Designing a minibinder against integration host factor subunit beta

A binder for this site has to cover hydrophobic side chains while also accommodating exposed backbone and basic residues, whose polar groups are costly to strip of water. The target is the beta subunit of integration host factor, a bacterial DNA-bending protein, and the binder is a 66-residue design that meets it with two helices.

Target: MMTKKEIANNISRRVGLQQQPVKRVIDELLIELREALAKGERIELRNFGVFKVKIVKAKTGRNPQTGESVFLPAKRKATFKAGKLLKNLLQGP

Starting binder: MSKEEQIEEAGDKFANALLAVNDAEEAKKKMPGEDEETLKKMVEKAEEQARKAGSAFIELLIEAMS

All structures and outcomes here are predictions from a structural model, unverified by experiment. Residue labels such as F80 refer to the target, while numbered positions refer to the binder.

Mutant 1. The substitutions are D to Y at position 12 and E to I at position 59. The aspartate hydrogen bonds to the target backbone at F80, and the glutamate does so at M1 and M2. Compared with the starting design, the pair produces much looser predicted binding. The tyrosine lies against A78 and T79, and the isoleucine only grazes M2. Neither keeps the backbone bonds, which probably accounts for the loss.

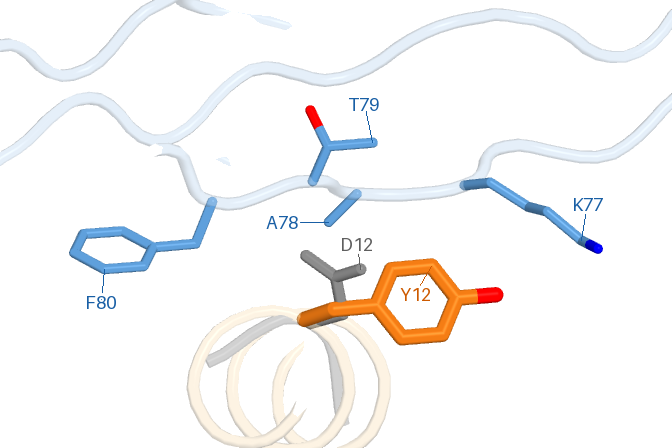
D to Y at position 12, with the old side chain gray, the new one orange, and target A78, T79 and F80 blue. Only one of the repeated predictions is pictured each time, with dashes for its possible hydrogen bonds; the description keeps to bonds found in a majority of the models.

Mutant 2. Here we have N to D at position 16, L to K at position 19 and E to D at position 59. The asparagine bonds to the A78 backbone, the leucine touches L37 and R76, and the glutamate holds the target's N terminus. Predicted affinity falls steeply relative to the running best. The binder cannot be placed reliably, so there are no new contacts to interpret, though a lysine beside R76 could be repulsive.

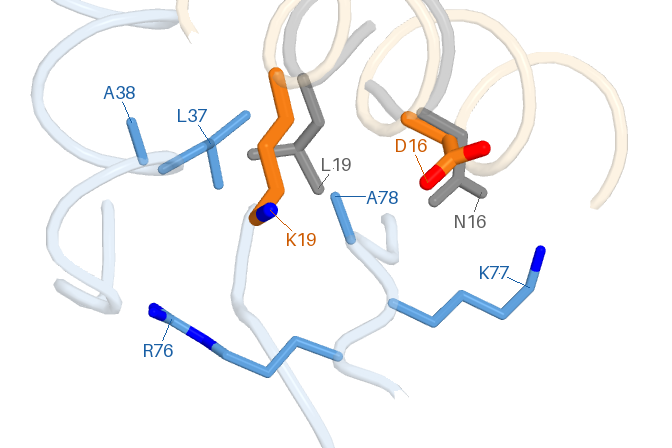
L to K at position 19 and N to D at position 16, with target L37, R76 and A78.

Mutant 3. This combines E to Q at position 4, I to L at position 7 and E to L at position 25. The first glutamate pairs with K87, the isoleucine touches L90, and the second glutamate has no steady partner. By the model's reckoning this is a stronger binder, and it becomes the running best. The glutamine rests on K87 and L90 without a salt bridge, position 7 now reaches F80 and L86 as well as L90, and position 25 brushes R34. Fuller hydrophobic packing is a plausible reason, though no substitution is isolated.

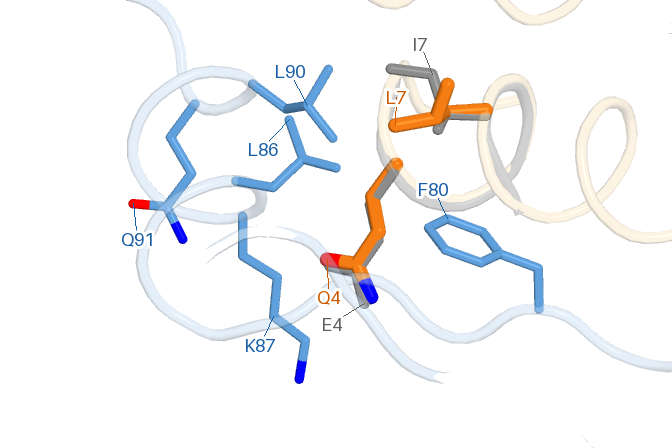
I to L at position 7 and E to Q at position 4, with target F80, L86, K87 and L90.

Mutant 4. The changes are F to L at position 14, V to A at position 21 and F to Q at position 57. The old residues touch, respectively, L30, R34 and the aromatic cluster of F48, F51 and F80. Afterward the binder is expected to bind far more loosely. The leucine meets F51, the alanine scarcely reaches R34, and the glutamine retains only F48. Smaller side chains and an amide among aromatic rings likely leave the core poorly filled.

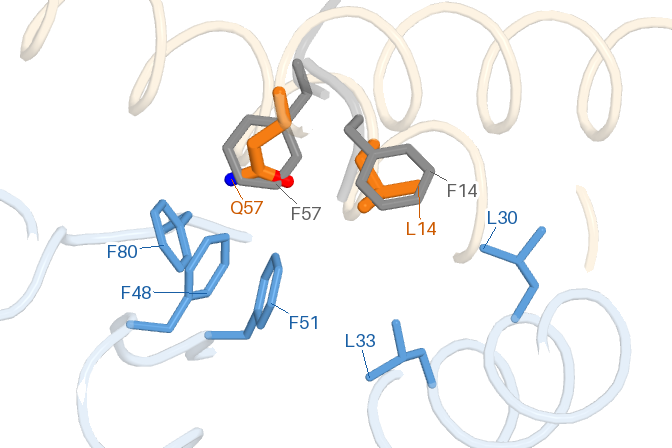
F to Q at position 57 and F to L at position 14, with target L30, F48, F51 and F80.

Mutant 5. Q to E at position 4, L to I at position 19 and S to K at position 55 come together. The glutamine touches K87 and L90, the leucine touches L37 and R76, and the serine bonds to the M2 backbone. Modelled affinity sinks below the running best. The glutamate regains the K87 salt bridge but leaves L90, the isoleucine keeps both neighbours, and the lysine lies on M1 and M2 without the hydrogen bond. The restored charge pair apparently cannot offset the other changes.

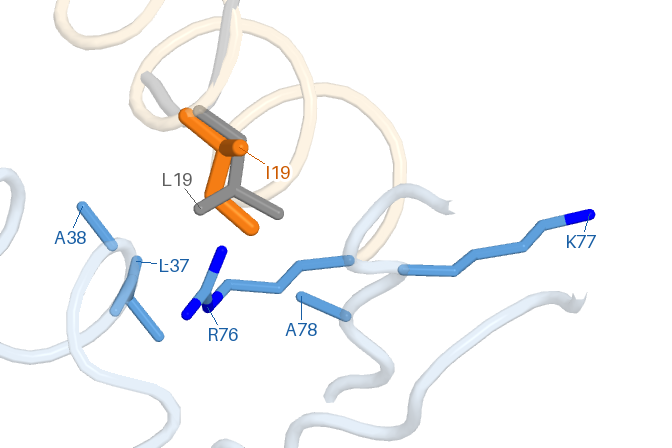
L to I at position 19, with target L37 and R76.

Mutant 6. L to F at position 18 replaces a contact with R34 and L37, while E to D at position 59 shortens the side chain bonded to M1 and M2. The predicted interaction is weaker than that of the running best. The ring adds L30, but the aspartate merely touches M1, and positions 55 and 59 both lose their backbone bonds. Either that loss or the ring's bulk could be responsible.

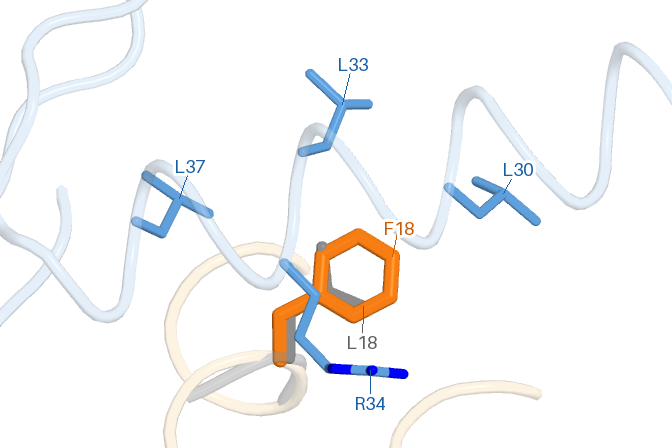
L to F at position 18, with target L30, R34 and L37.

Mutant 7. The substitutions are N to D at position 22, G to F at position 54 and I to V at position 58. The asparagine touches R34 and A38, the glycine has no steady contact, and the isoleucine meets target I7. Together they produce tighter predicted binding, and all three are carried forward. The aspartate adds a salt bridge to R76, the phenylalanine covers I7, I26 and L30, and the valine keeps I7. The new burial and charge pairing seem to outweigh the backbone bonds lost at position 59.

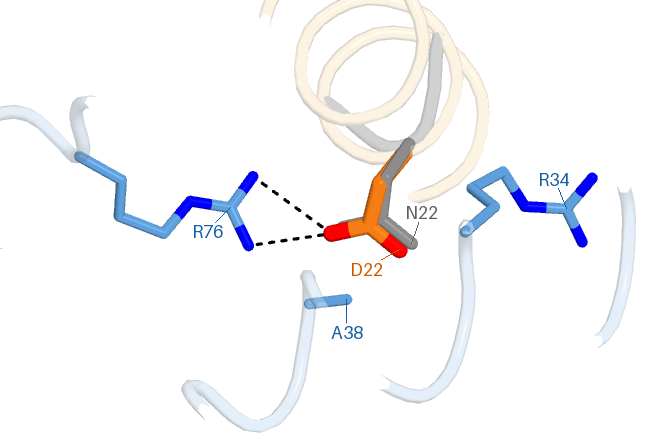
N to D at position 22, with target R34, A38 and R76.

Mutant 8. R to D at position 51 changes a residue with no steady partner, and I to V at position 62 trims one resting on M2. Predicted affinity rises, making this the running best. The aspartate forms a salt bridge with K4, which the ring at position 54 now also touches, while the valine only skims M2. Reversing a charge beside a target lysine is the likelier explanation, although the two substitutions are not separated.

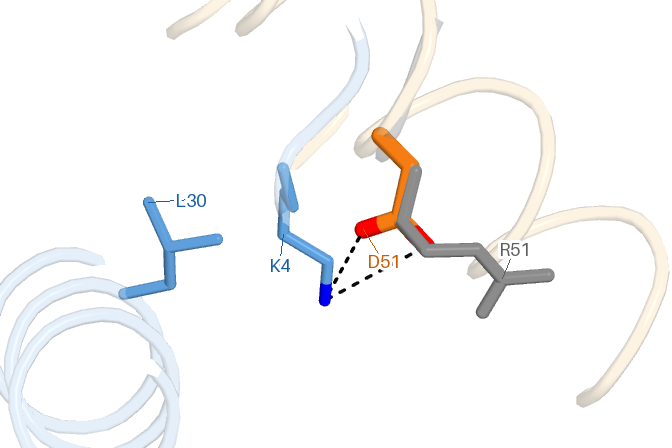
R to D at position 51, with target K4 and L30.

Mutant 9. This has D to L at position 12, S to R at position 55 and F to Y at position 57. The first two originals bond to the backbone at F80 and M2, and the third sits in the aromatic cluster. By the model's reckoning it is a much weaker binder than the running best. The leucine touches T79 and the arginine M1 and T3, with both bonds gone, and the tyrosine keeps only F80. A hydroxyl in that nonpolar setting may compound the loss.

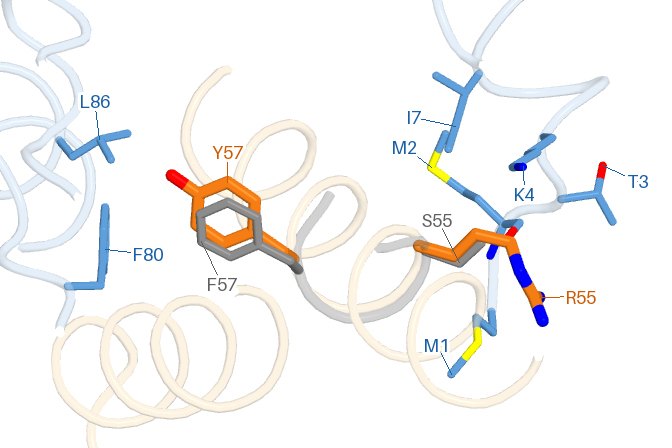
S to R at position 55 and F to Y at position 57, with target M1, M2, T3 and F80.

Mutant 10. Next come L to W at position 7, D to F at position 12 and L to E at position 18. The first leucine contacts F80, L86 and L90, the aspartate bonds to F80, and the second leucine spans L33, R34 and L37. The binder is expected to bind far more loosely. The tryptophan adds F48 and A82, but the phenylalanine shifts to K77 and A78 without a hydrogen bond, and the glutamate keeps only R34, in a salt bridge. The added contacts probably cannot repay the lost bond and leucine packing.

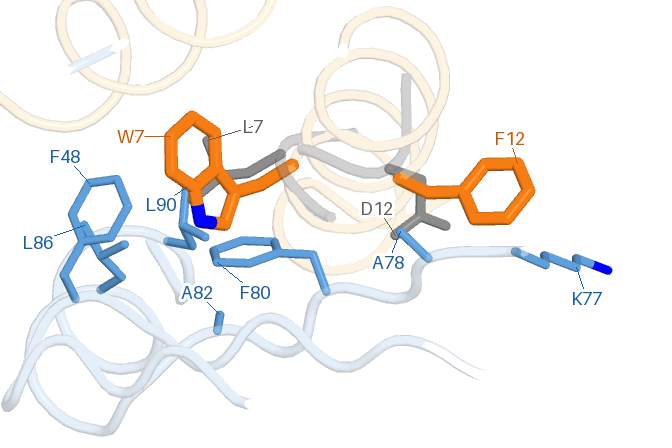
L to W at position 7 and D to F at position 12, with target F48, A78, F80 and L90.

Mutant 11. A to G at position 15 removes a methyl group from against F51, and A to V at position 56 enlarges a residue with no steady contact. Predicted affinity stays about level, and the running best is retained. The glycine lightly brushes L37, F51 and A78, the valine reaches M1, and positions 7 and 57 each lose an aromatic neighbour. Small gains and losses may cancel.

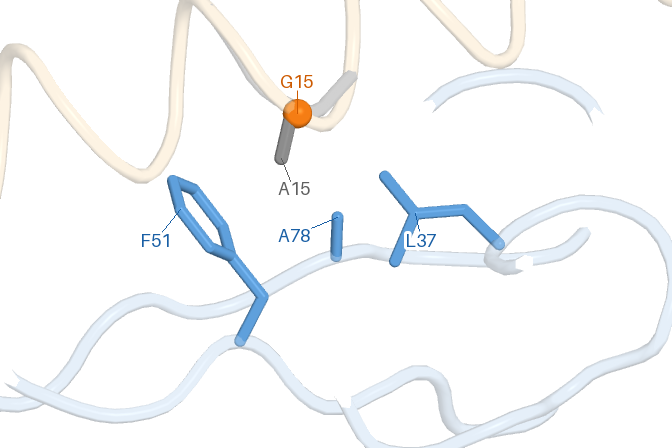
A to G at position 15, with target L37, F51 and A78.

Mutant 12. The changes are L to M at position 7, A to V at position 15 and F to Q at position 54. The leucine touches F80, L86 and L90, the alanine F51, and the ring K4, I7, I26 and L30. The modelled interaction is far weaker than that of the running best. Although the valine adds L37 and A78, the methionine retains only L90 and the glutamine only L30. Uncovering two hydrophobic patches is the likely cost.

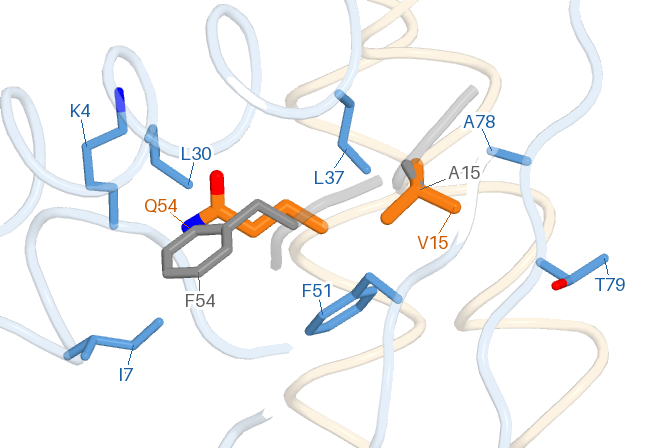
F to Q at position 54 and A to V at position 15, with target I7, L30, L37 and F51.

Mutant 13. E to Y at position 8 accompanies L to W at position 18 and S to V at position 55. The glutamate lies along F80 to A82 and bonds to the A82 backbone, the leucine spans L33, R34 and L37, and the serine bonds to M2. The set produces much looser predicted binding. Position 8 keeps its contacts, the tryptophan adds L30, and the valine touches M2 and T3 without bonding. Positions 3, 4 and 14 each lose a contact, suggesting that the larger rings unseat the first helix.

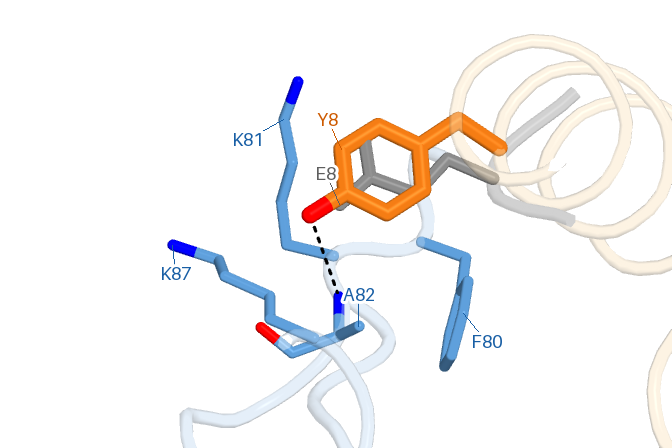
E to Y at position 8, with target F80, K81 and A82.

Mutant 14. This combines L to E at position 18, D to N at position 22 and A to E at position 64. The leucine covers L33, R34 and L37, the aspartate pairs with R76, and the alanine touches L90. Computed affinity falls relative to the running best. Position 18 again trades two target leucines for an R34 salt bridge, the asparagine loses R76, and position 64 stays on L90. The new ion pair seems a poor exchange for both the packing and the old pair.

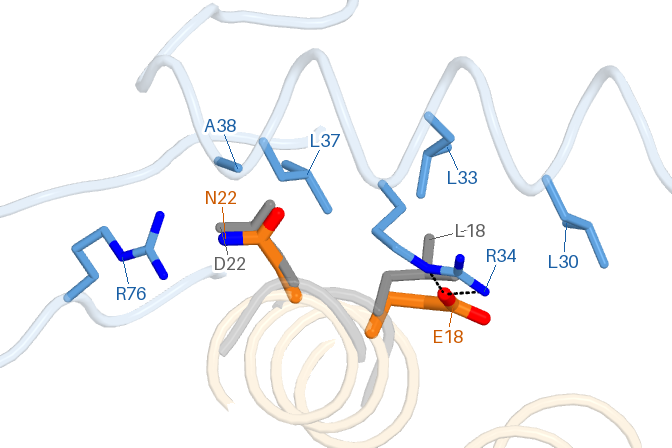
L to E at position 18 and D to N at position 22, with target L33, R34, L37 and R76.

Mutant 15. Here we have D to H at position 12, F to V at position 14 and N to Y at position 16. The aspartate and asparagine bond to the backbone at F80 and A78, and the ring touches L30, L33 and F51. The model makes this a far weaker binder than the running best. The histidine bonds to A78 instead, the valine has no steady contact, and the tyrosine hardly reaches A78. The grip on the strand and the adjoining core probably suffer together.

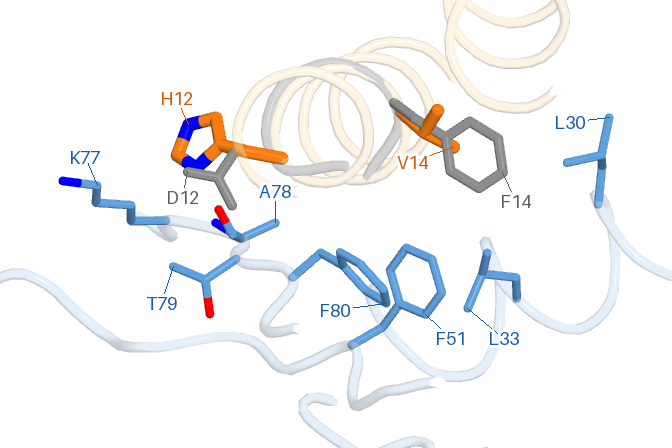
D to H at position 12 and F to V at position 14, with target L30, F51, A78 and F80.

Mutant 16. The substitutions are D to L at position 22, L to K at position 61 and A to V at position 64. The aspartate pairs with R76, the leucine sits on F48 and L86, and the alanine meets L90. The binder is expected to bind much more loosely. The new leucine touches R34 and A38 with no salt bridge, the lysine keeps only F48, and the valine remains on L90. Removing a paired charge and adding one among nonpolar residues are both plausible penalties.

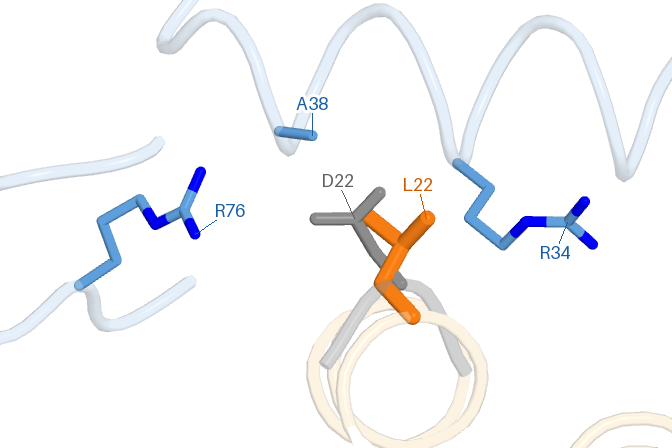
D to L at position 22, with target R34, A38 and R76.

Mutant 17. F to I at position 54 removes the ring covering K4, I7, I26 and L30, while L to F at position 61 enlarges the residue on F48 and L86. Predicted affinity sinks far below the running best. The isoleucine reaches only L30, and the new phenylalanine gains no partners. Position 54 appears to need reach as well as hydrophobicity, though crowding at position 61 may contribute.

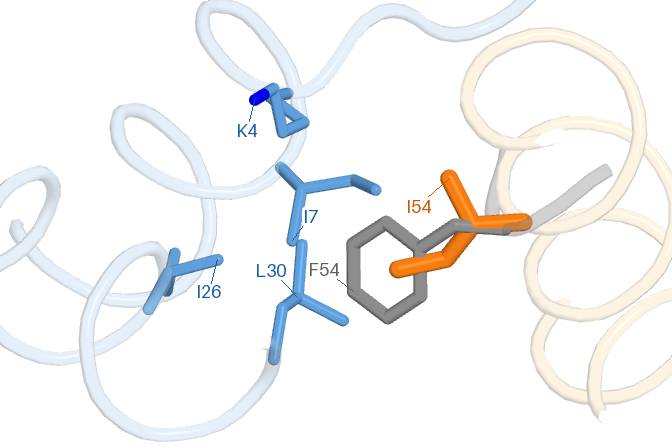
F to I at position 54, with target K4, I7, I26 and L30.

Mutant 18. This has E to D at position 8, D to A at position 23 and V to E at position 62. The glutamate lies along F80 to A82, the aspartate pairs with R76, and the valine grazes M2. The predicted interaction is weaker than that of the running best. Position 8 keeps its A82 hydrogen bond but rests only on K81, the alanine leaves R76, and position 62 settles against M2. Reduced packing on F80 and the missing salt bridge are the likely costs.

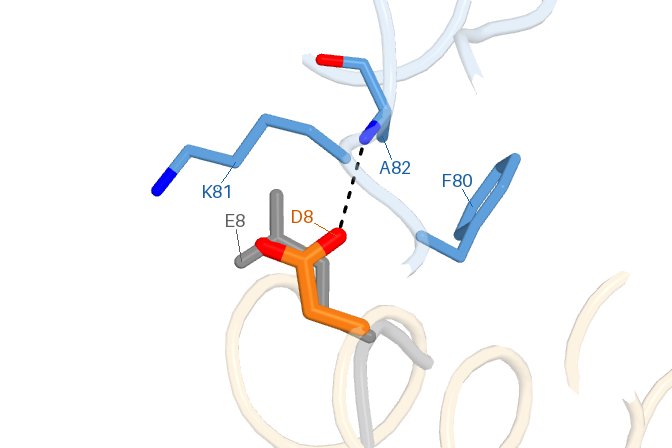
E to D at position 8, with target F80, K81 and A82.

The best design overall is mutant 8, which carries the substitutions of mutants 3, 7 and 8. Its interface is confidently modelled, and it is predicted to bind far better than the start.

Final binder: MSKQEQLEEAGDKFANALLAVDDALEAKKKMPGEDEETLKKMVEKAEEQADKAFSAFVELLVEAMS

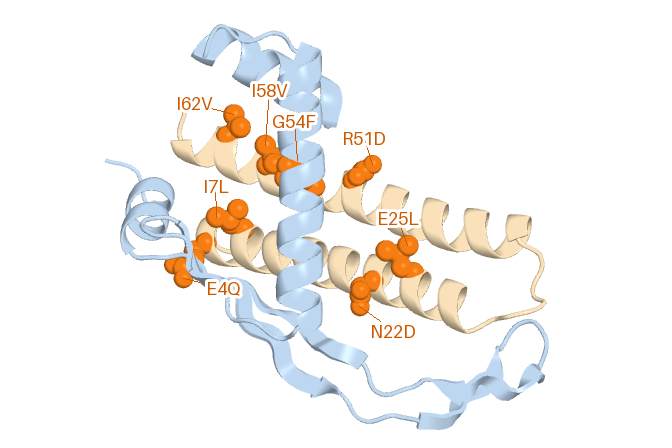
The final complex, with the target pale blue, the binder pale orange and side chains that differ from the start as orange spheres.

For this target, the predictions favor a closely fitted hydrophobic core: phenylalanines at binder positions 14, 54 and 57, leucines at 7, 18, 19 and 61, and a small residue at 15. Beside it they favor polar side chains that bond to exposed target backbone, namely glutamate at position 8, aspartate at 12, asparagine at 16 and serine at 55. Acidic residues suit the rim, with positions 22 and 23 facing target R76 and position 51 facing K4. Because the substitutions come in groups, each preference is an inference. The changes to avoid appear to be putting charged or polar groups into the core, shrinking its phenylalanines, enlarging its leucines to rings, and trading a backbone hydrogen bond for bulk, especially at position 12.